The target is a CLASP N-terminal domain-containing protein from malvids.

Target sequence: MTCSDIFNAYGEKLLEEPYLEAVDDLLLQLLVEASPQDKKFVCEEADKALNTMVNSVARLPLLRKLQTYVCQRNPCVRAKAAVFTSNCVSKMELSEIEEFGMVLIVQMAADLLSDKMPEAREAARSMVNSVYNKFTCNGEEKEEQGNRKEAWQKFCEKNVTGPNAQAMVKIVSSP

Starting minibinder sequence: LSGAADEWYEMLLRNLDREFRYRRRNGGGNDEDLDEELRRAKKRIRRLVDAFENLVEALEENQ

All structures and binding effects described here are computed predictions, and none has been measured.

## Step 1: N62H

Binder N62, at the end of helix 2, rests against target P18 and Y19. Against the starting design, N62H is predicted to leave binding about the same. Histidine touches the same pair, so its ring seems to add little. The starting sequence remains the working design.

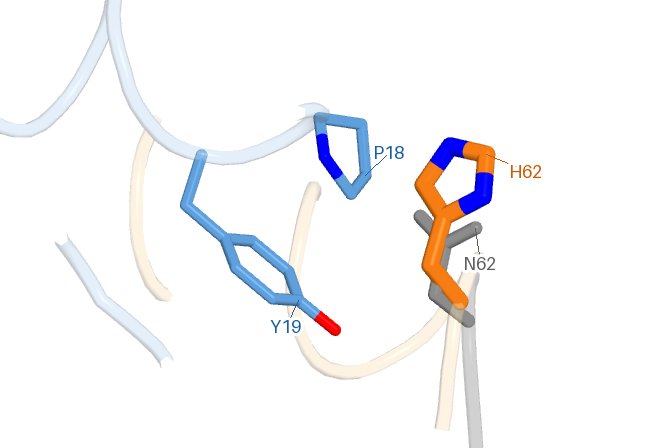
N62H beside target P18 and Y19, with the old side chain gray, the new one orange and target residues blue. Throughout, dashed lines are the polar contacts of just the one model drawn; the text goes by what most predictions agree on, which may be fewer bonds.

## Step 2: W8F+R44H+N54R

Binder W8 lies on target T2 and C3, binder R44 forms a salt bridge with target E33, and binder N54 grazes target A22. Benchmarked against the working design, this variant ranks lower for predicted binding and is dropped.

F8 keeps both partners and adds target E45, H44 hydrogen-bonds to target E33 and touches K39, and R54 pairs with target D25. Among other shifts, binder L48 loses target E33 and binder F52 loses target L26. The lost packing and salt bridge may outweigh the gains, but no single mutation can be blamed.

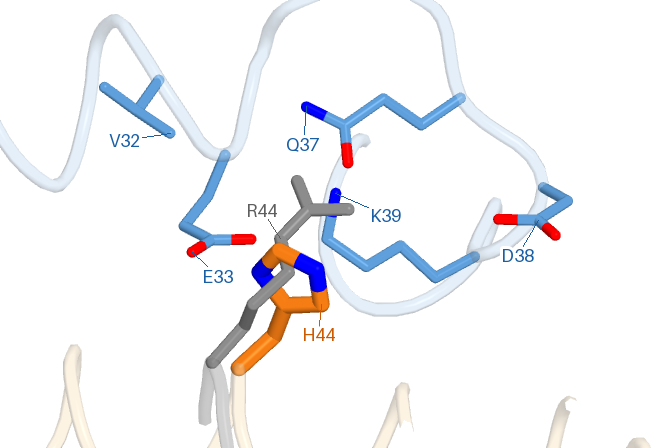
R44H among target V32, E33, Q37, D38 and K39.

## Step 3: R23H

Binder R23, on helix 1, sits near the like charge of target K39. The R23H variant is predicted to engage the target about as strongly as the working design does, and is not kept. H23 finds no stable partner, suggesting that the repulsion it removes is minor.

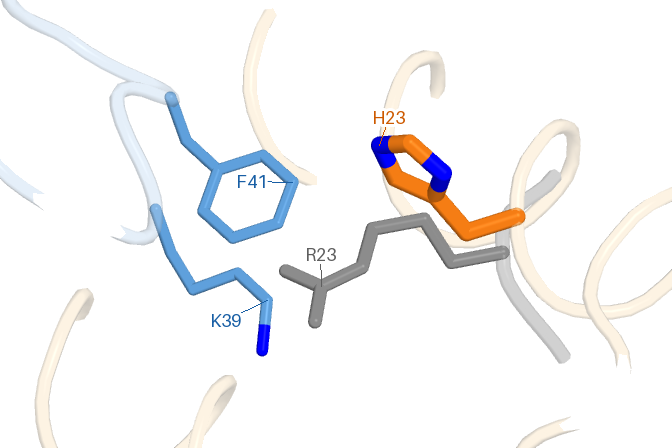
R23H with target K39 and F41.

## Step 4: N15G

Binder N15, on helix 1, lies against target F41. Prediction: N15G in the binder strengthens binding to the target. The variant becomes the working design.

G15 only brushes that ring. Binder E37 gains a salt bridge with target K40, which also comes near binder R23. Binder L55 adds target L14, while binder L48 loses target E33. Removing a polar side chain beside the ring may let the helices settle differently, since glycine itself offers almost no contact.

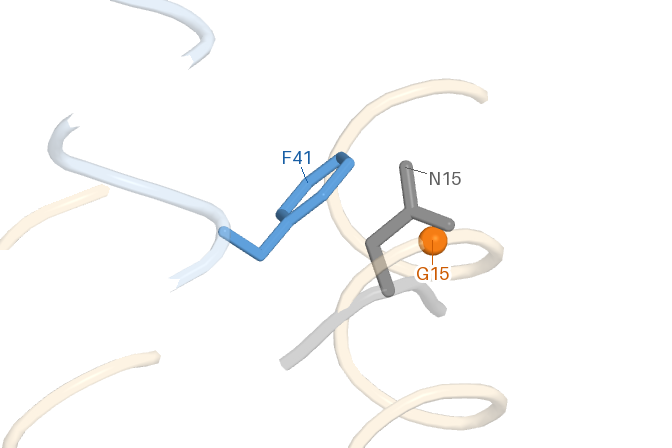
N15G beside target F41.

## Step 5: G15M+L16W+N54R

All three binder positions make only light contact: G15 with target F41, L16 with target F41 and V42, and N54 with target A22. With these mutations introduced, predicted affinity falls sharply, and they are discarded.

M15 presses on target F41, W16 meets target K39, and R54 again pairs with target D25. Binder E19 loses its hydrogen bond to the backbone of target F41, and binder E37 loses its bridge to target K40. Added bulk may displace helix 1, although N54R, shared with step 2, could also contribute.

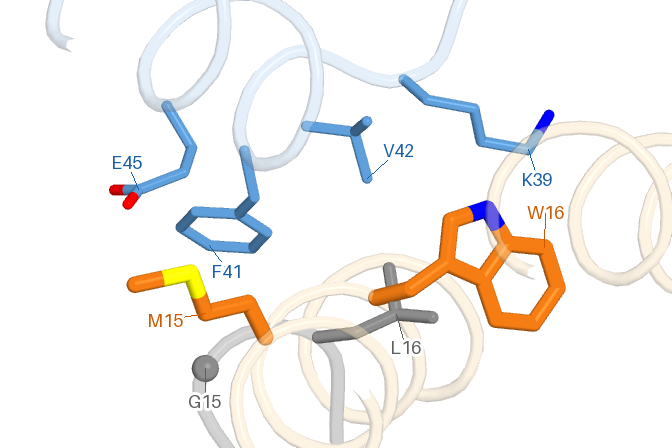
L16W and G15M with target K39, F41, V42 and E45.

## Step 6: E7V+L55F+N62W

Binder E7 hydrogen-bonds to the backbone of target M1, binder L55 nestles among target L14, Y19, A22 and V23, and binder N62 touches target P18 and Y19. Against the working design, this combination is predicted to make a poorer binder and is set aside.

V7 cannot make the hydrogen bond. F55 adds target F7 and L26 but leaves target Y19, as do binder A58 and L59. W62 hydrogen-bonds to that tyrosine and reaches target K13 and E17. The larger rings may disturb the fit of helix 2, but their effect cannot be separated from that of E7V.

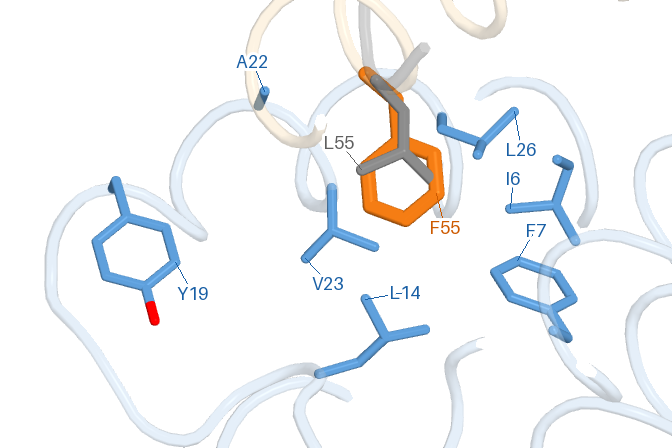
L55F among target I6, F7, L14, Y19, A22, V23 and L26.

## Step 7: L48E+F52I+L55Q

Along helix 2, binder L48 contacts target Q29 and L30, binder F52 covers target T2, C3, I6 and L26, and binder L55 sits by target L14, Y19, A22 and V23. Benchmarked against the working design, the variant ranks far lower for predicted binding and is dropped.

No reliable bound arrangement emerges, so its contacts are unknown. A plausible cause is the cost of burying charged and polar groups on a largely hydrophobic surface while also removing an aromatic ring.

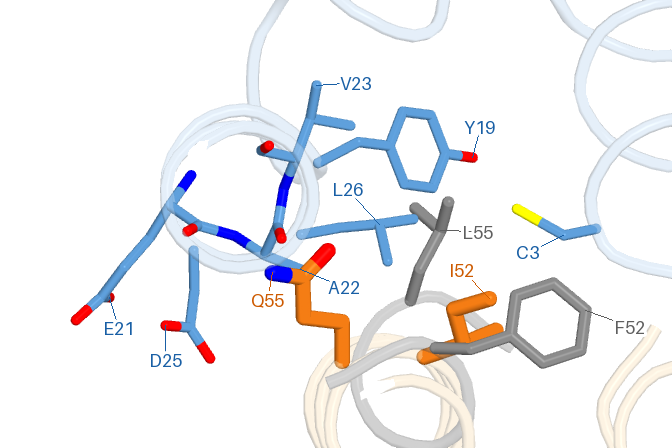
L55Q and F52I laid onto the earlier design's pose, with target C3, Y19, A22, V23 and L26 among the residues drawn.

## Step 8: N62H

Binder N62 still touches target P18 and Y19, now in a design carrying G15. The N62H variant is modelled to engage the target about as strongly as the working design does, and is not kept. Histidine again retains both contacts, consistent with a position that accepts either side chain.

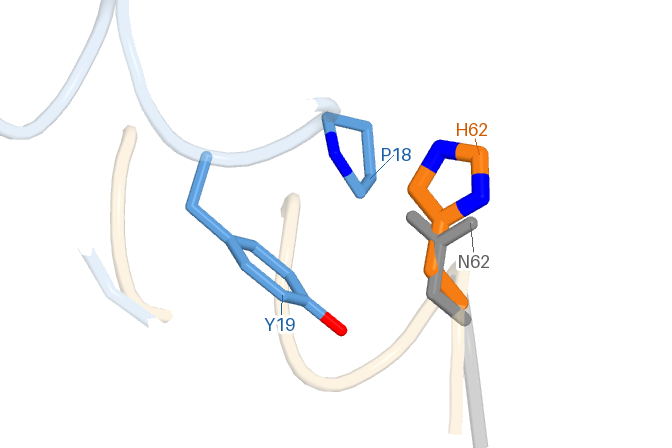
N62H next to target P18 and Y19.

## Step 9: R23G+R47L+A58Y

Binder R23 is near the positive charge of target K40, binder R47 skims target Q29, and binder A58 touches target Y19. Prediction: R23G+R47L+A58Y leaves binding essentially as is. The working design stands.

G23 has no lasting contact, L47 remains peripheral, and Y58 spreads over target P18, Y19 and A22. Binder E37 loses its bridge to target K40. Gains and losses may cancel, or each may matter little.

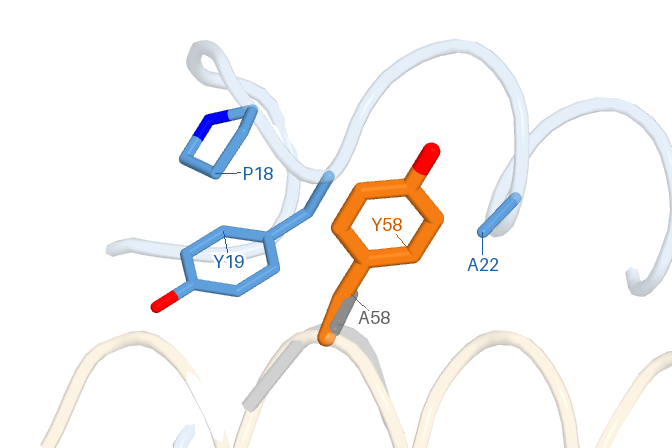
A58Y with target P18, Y19 and A22.

## Step 10: A4F+E37I+L59F

Binder A4 touches target M1, binder E37 pairs with target K40, and binder L59 fits against target I6, Y10 and Y19. With these mutations introduced, computed affinity drops steeply, and none is carried forward.

F4 reaches target I6, F59 trades that residue for target L14, and I37 gives up the salt bridge. Binder F52 also loses target T2. Since the same bridge disappears without net cost in step 9, crowding by the new rings is a plausible but unproven cause.

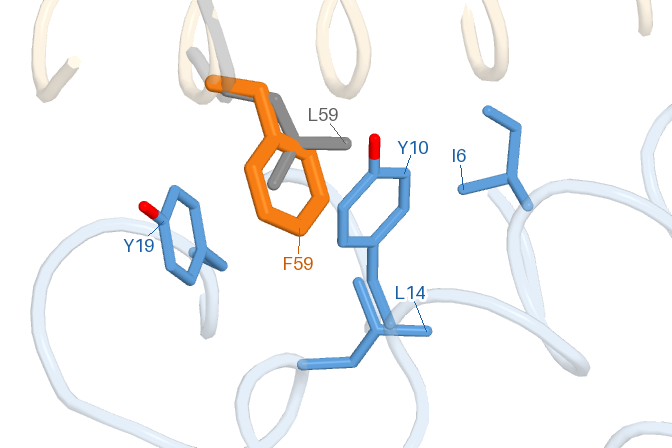
L59F among target I6, Y10, L14 and Y19.

## Step 11: E19V+R23Y+L55E

Binder E19 hydrogen-bonds to the backbone of target F41, binder R23 lies near target K40, and binder L55 occupies the patch around target A22 and V23. Against the working design, these mutations are predicted to make a far poorer binder and are discarded.

The variant cannot be placed on the target with confidence. As in step 7, a polar replacement for L55 is a suspect, though E19V also removes a hydrogen-bonding group.

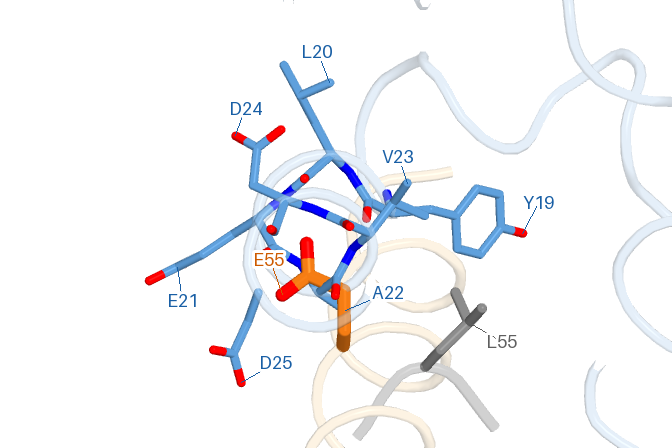
L55E laid onto the earlier design's pose, beside target residues Y19 through D25.

## Step 12: E32A

Binder E32, on helix 2, has no persistent contact with the target. Benchmarked against the working design, E32A ranks about equally for predicted binding and is not adopted. Alanine has no partner either, which probably explains the indifference.

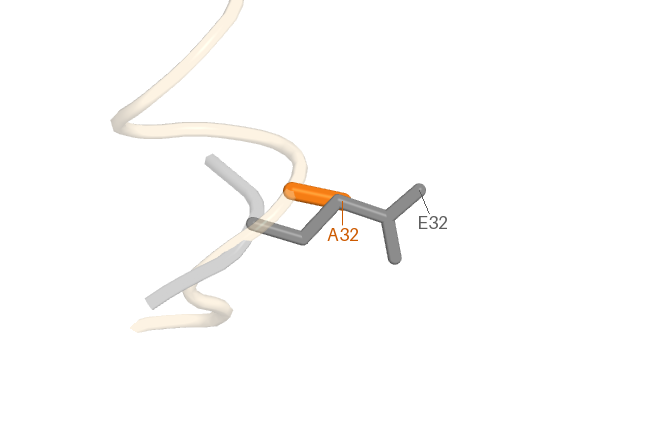
E32A, with no target residue close enough to draw.

## Step 13: L1F+R44F+L48Q

Binder L1 lightly touches target M1, I6 and Y10, binder R44 bridges to target E33, and binder L48 rests on target Q29 and L30. This variant is predicted to engage the target far less strongly than the working design does, and is dropped.

Its placement is too uncertain to assign contacts. A polar residue at binder position 48 echoes step 7 and may weaken the hydrophobic face, but either phenylalanine could share responsibility.

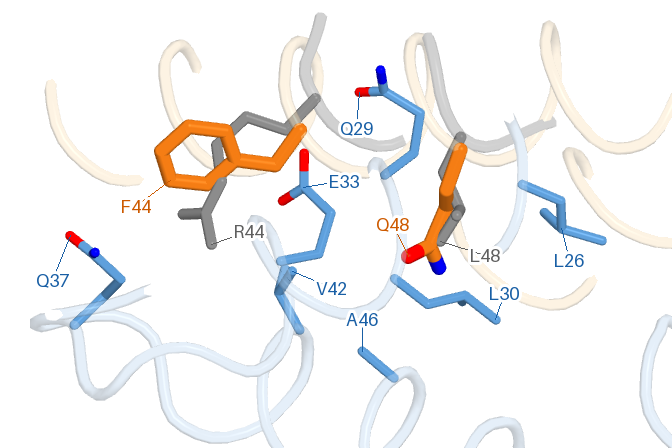
L48Q and R44F with target L26, Q29, L30, E33, Q37, V42 and A46.

## Step 14: E37Q

Binder E37 forms a salt bridge with target K40. Prediction: E37Q in the binder leaves binding about where it is. The working design keeps glutamate.

Q37 has no stable partner, while binder M11 picks up target E45 and binder L48 regains target E33. The bridge appears dispensable, or the added packing compensates for it.

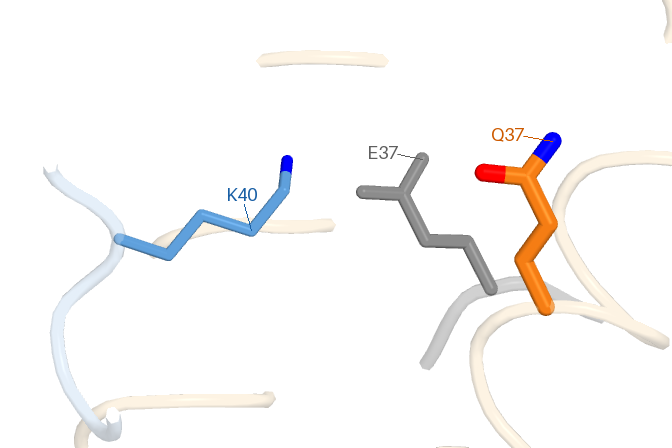
E37Q near target K40.

## Step 15: E36R

Binder E36, on helix 2, makes no sustained contact with the target. With E36R introduced, expected affinity holds roughly steady, and the mutation is not retained. Arginine also finds no partner, so the charge reversal probably lies too far from the target to matter.

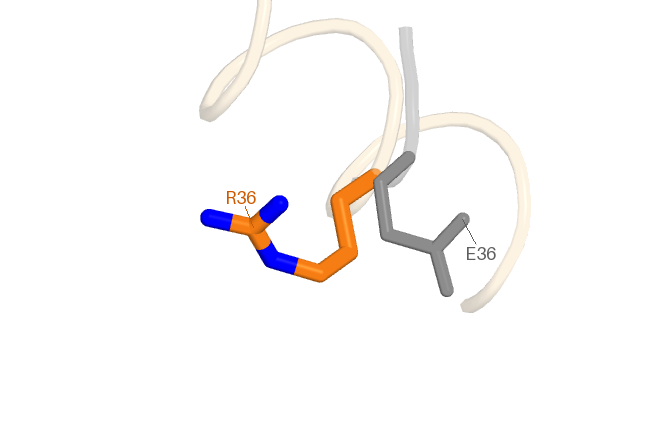
E36R, with no target residue near enough to show.

## Step 16: E37K+A41D+R44H

On helix 2, binder E37 pairs with target K40, binder A41 has no regular partner, and binder R44 pairs with target E33. Against the working design, E37K+A41D+R44H is predicted to make a better binder, and all three mutations are carried forward.

K37 forms a salt bridge with target D38. D41 lies against target K39 and bridges to it, despite the nearby negative charge of target D38, and H44 hydrogen-bonds to the same lysine. Binder M11 and L12 also gain packing around target F41, V42 and E45. Together the mutations seem to complement the target's charged loop. None can be credited alone, and R44H also appears in the poorer variant of step 2.

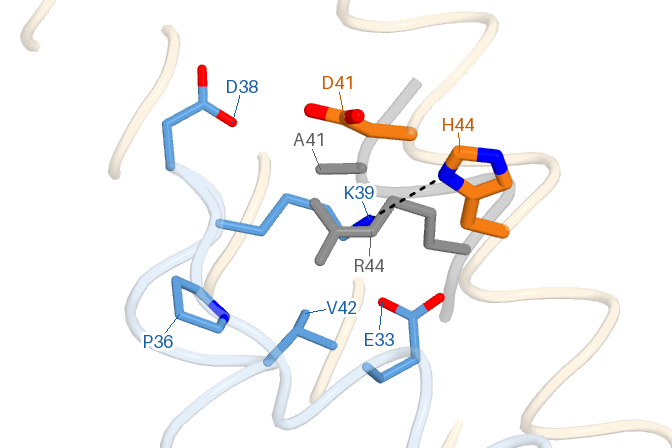
R44H and A41D with target E33, P36, D38, K39 and V42.

## Final design and what the target favors

The best design carries N15G+E37K+A41D+R44H. It is predicted to bind far better than the start, with a confidently modelled interface.

Final sequence: LSGAADEWYEMLLRGLDREFRYRRRNGGGNDEDLDEKLRRDKKHIRRLVDAFENLVEALEENQ

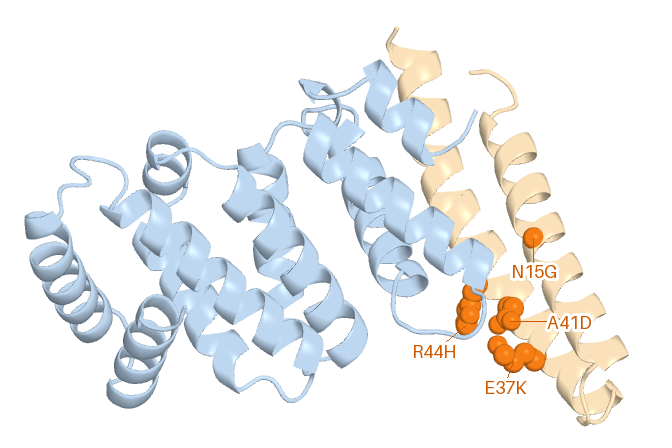
The final complex, with the target pale blue, the binder pale orange and side chains that differ from the start as orange spheres.

The predictions favor a hydrophobic face on helix 2, where binder L48, F52, L55 and L59 cover a surface that includes target I6, Y10, Y19, V23, L26 and L30. Every variant with a polar or charged residue at binder position 48 or 55 fares far worse, and those with phenylalanine at 55 or 59 also lose ground. These substitutions all come with other mutations, but leucine is the best-supported choice at the three sites.

On helix 1, the favored design keeps binder W8 on target T2 and C3, binder M11 and L12 on target F41 and E45, and hydrogen bonds from binder E7 and E19 to the target backbone. Glycine at binder position 15 is the only gain isolated by a single mutation, and added bulk at 15 and 16 together looks best avoided.

At the target's charged loop, the predictions favor a matched polar set: binder K37 and R23 facing target D38, and binder D41 and H44 facing target K39. The changes tried at binder positions 32 and 36, and histidine at 62, offer no predicted benefit.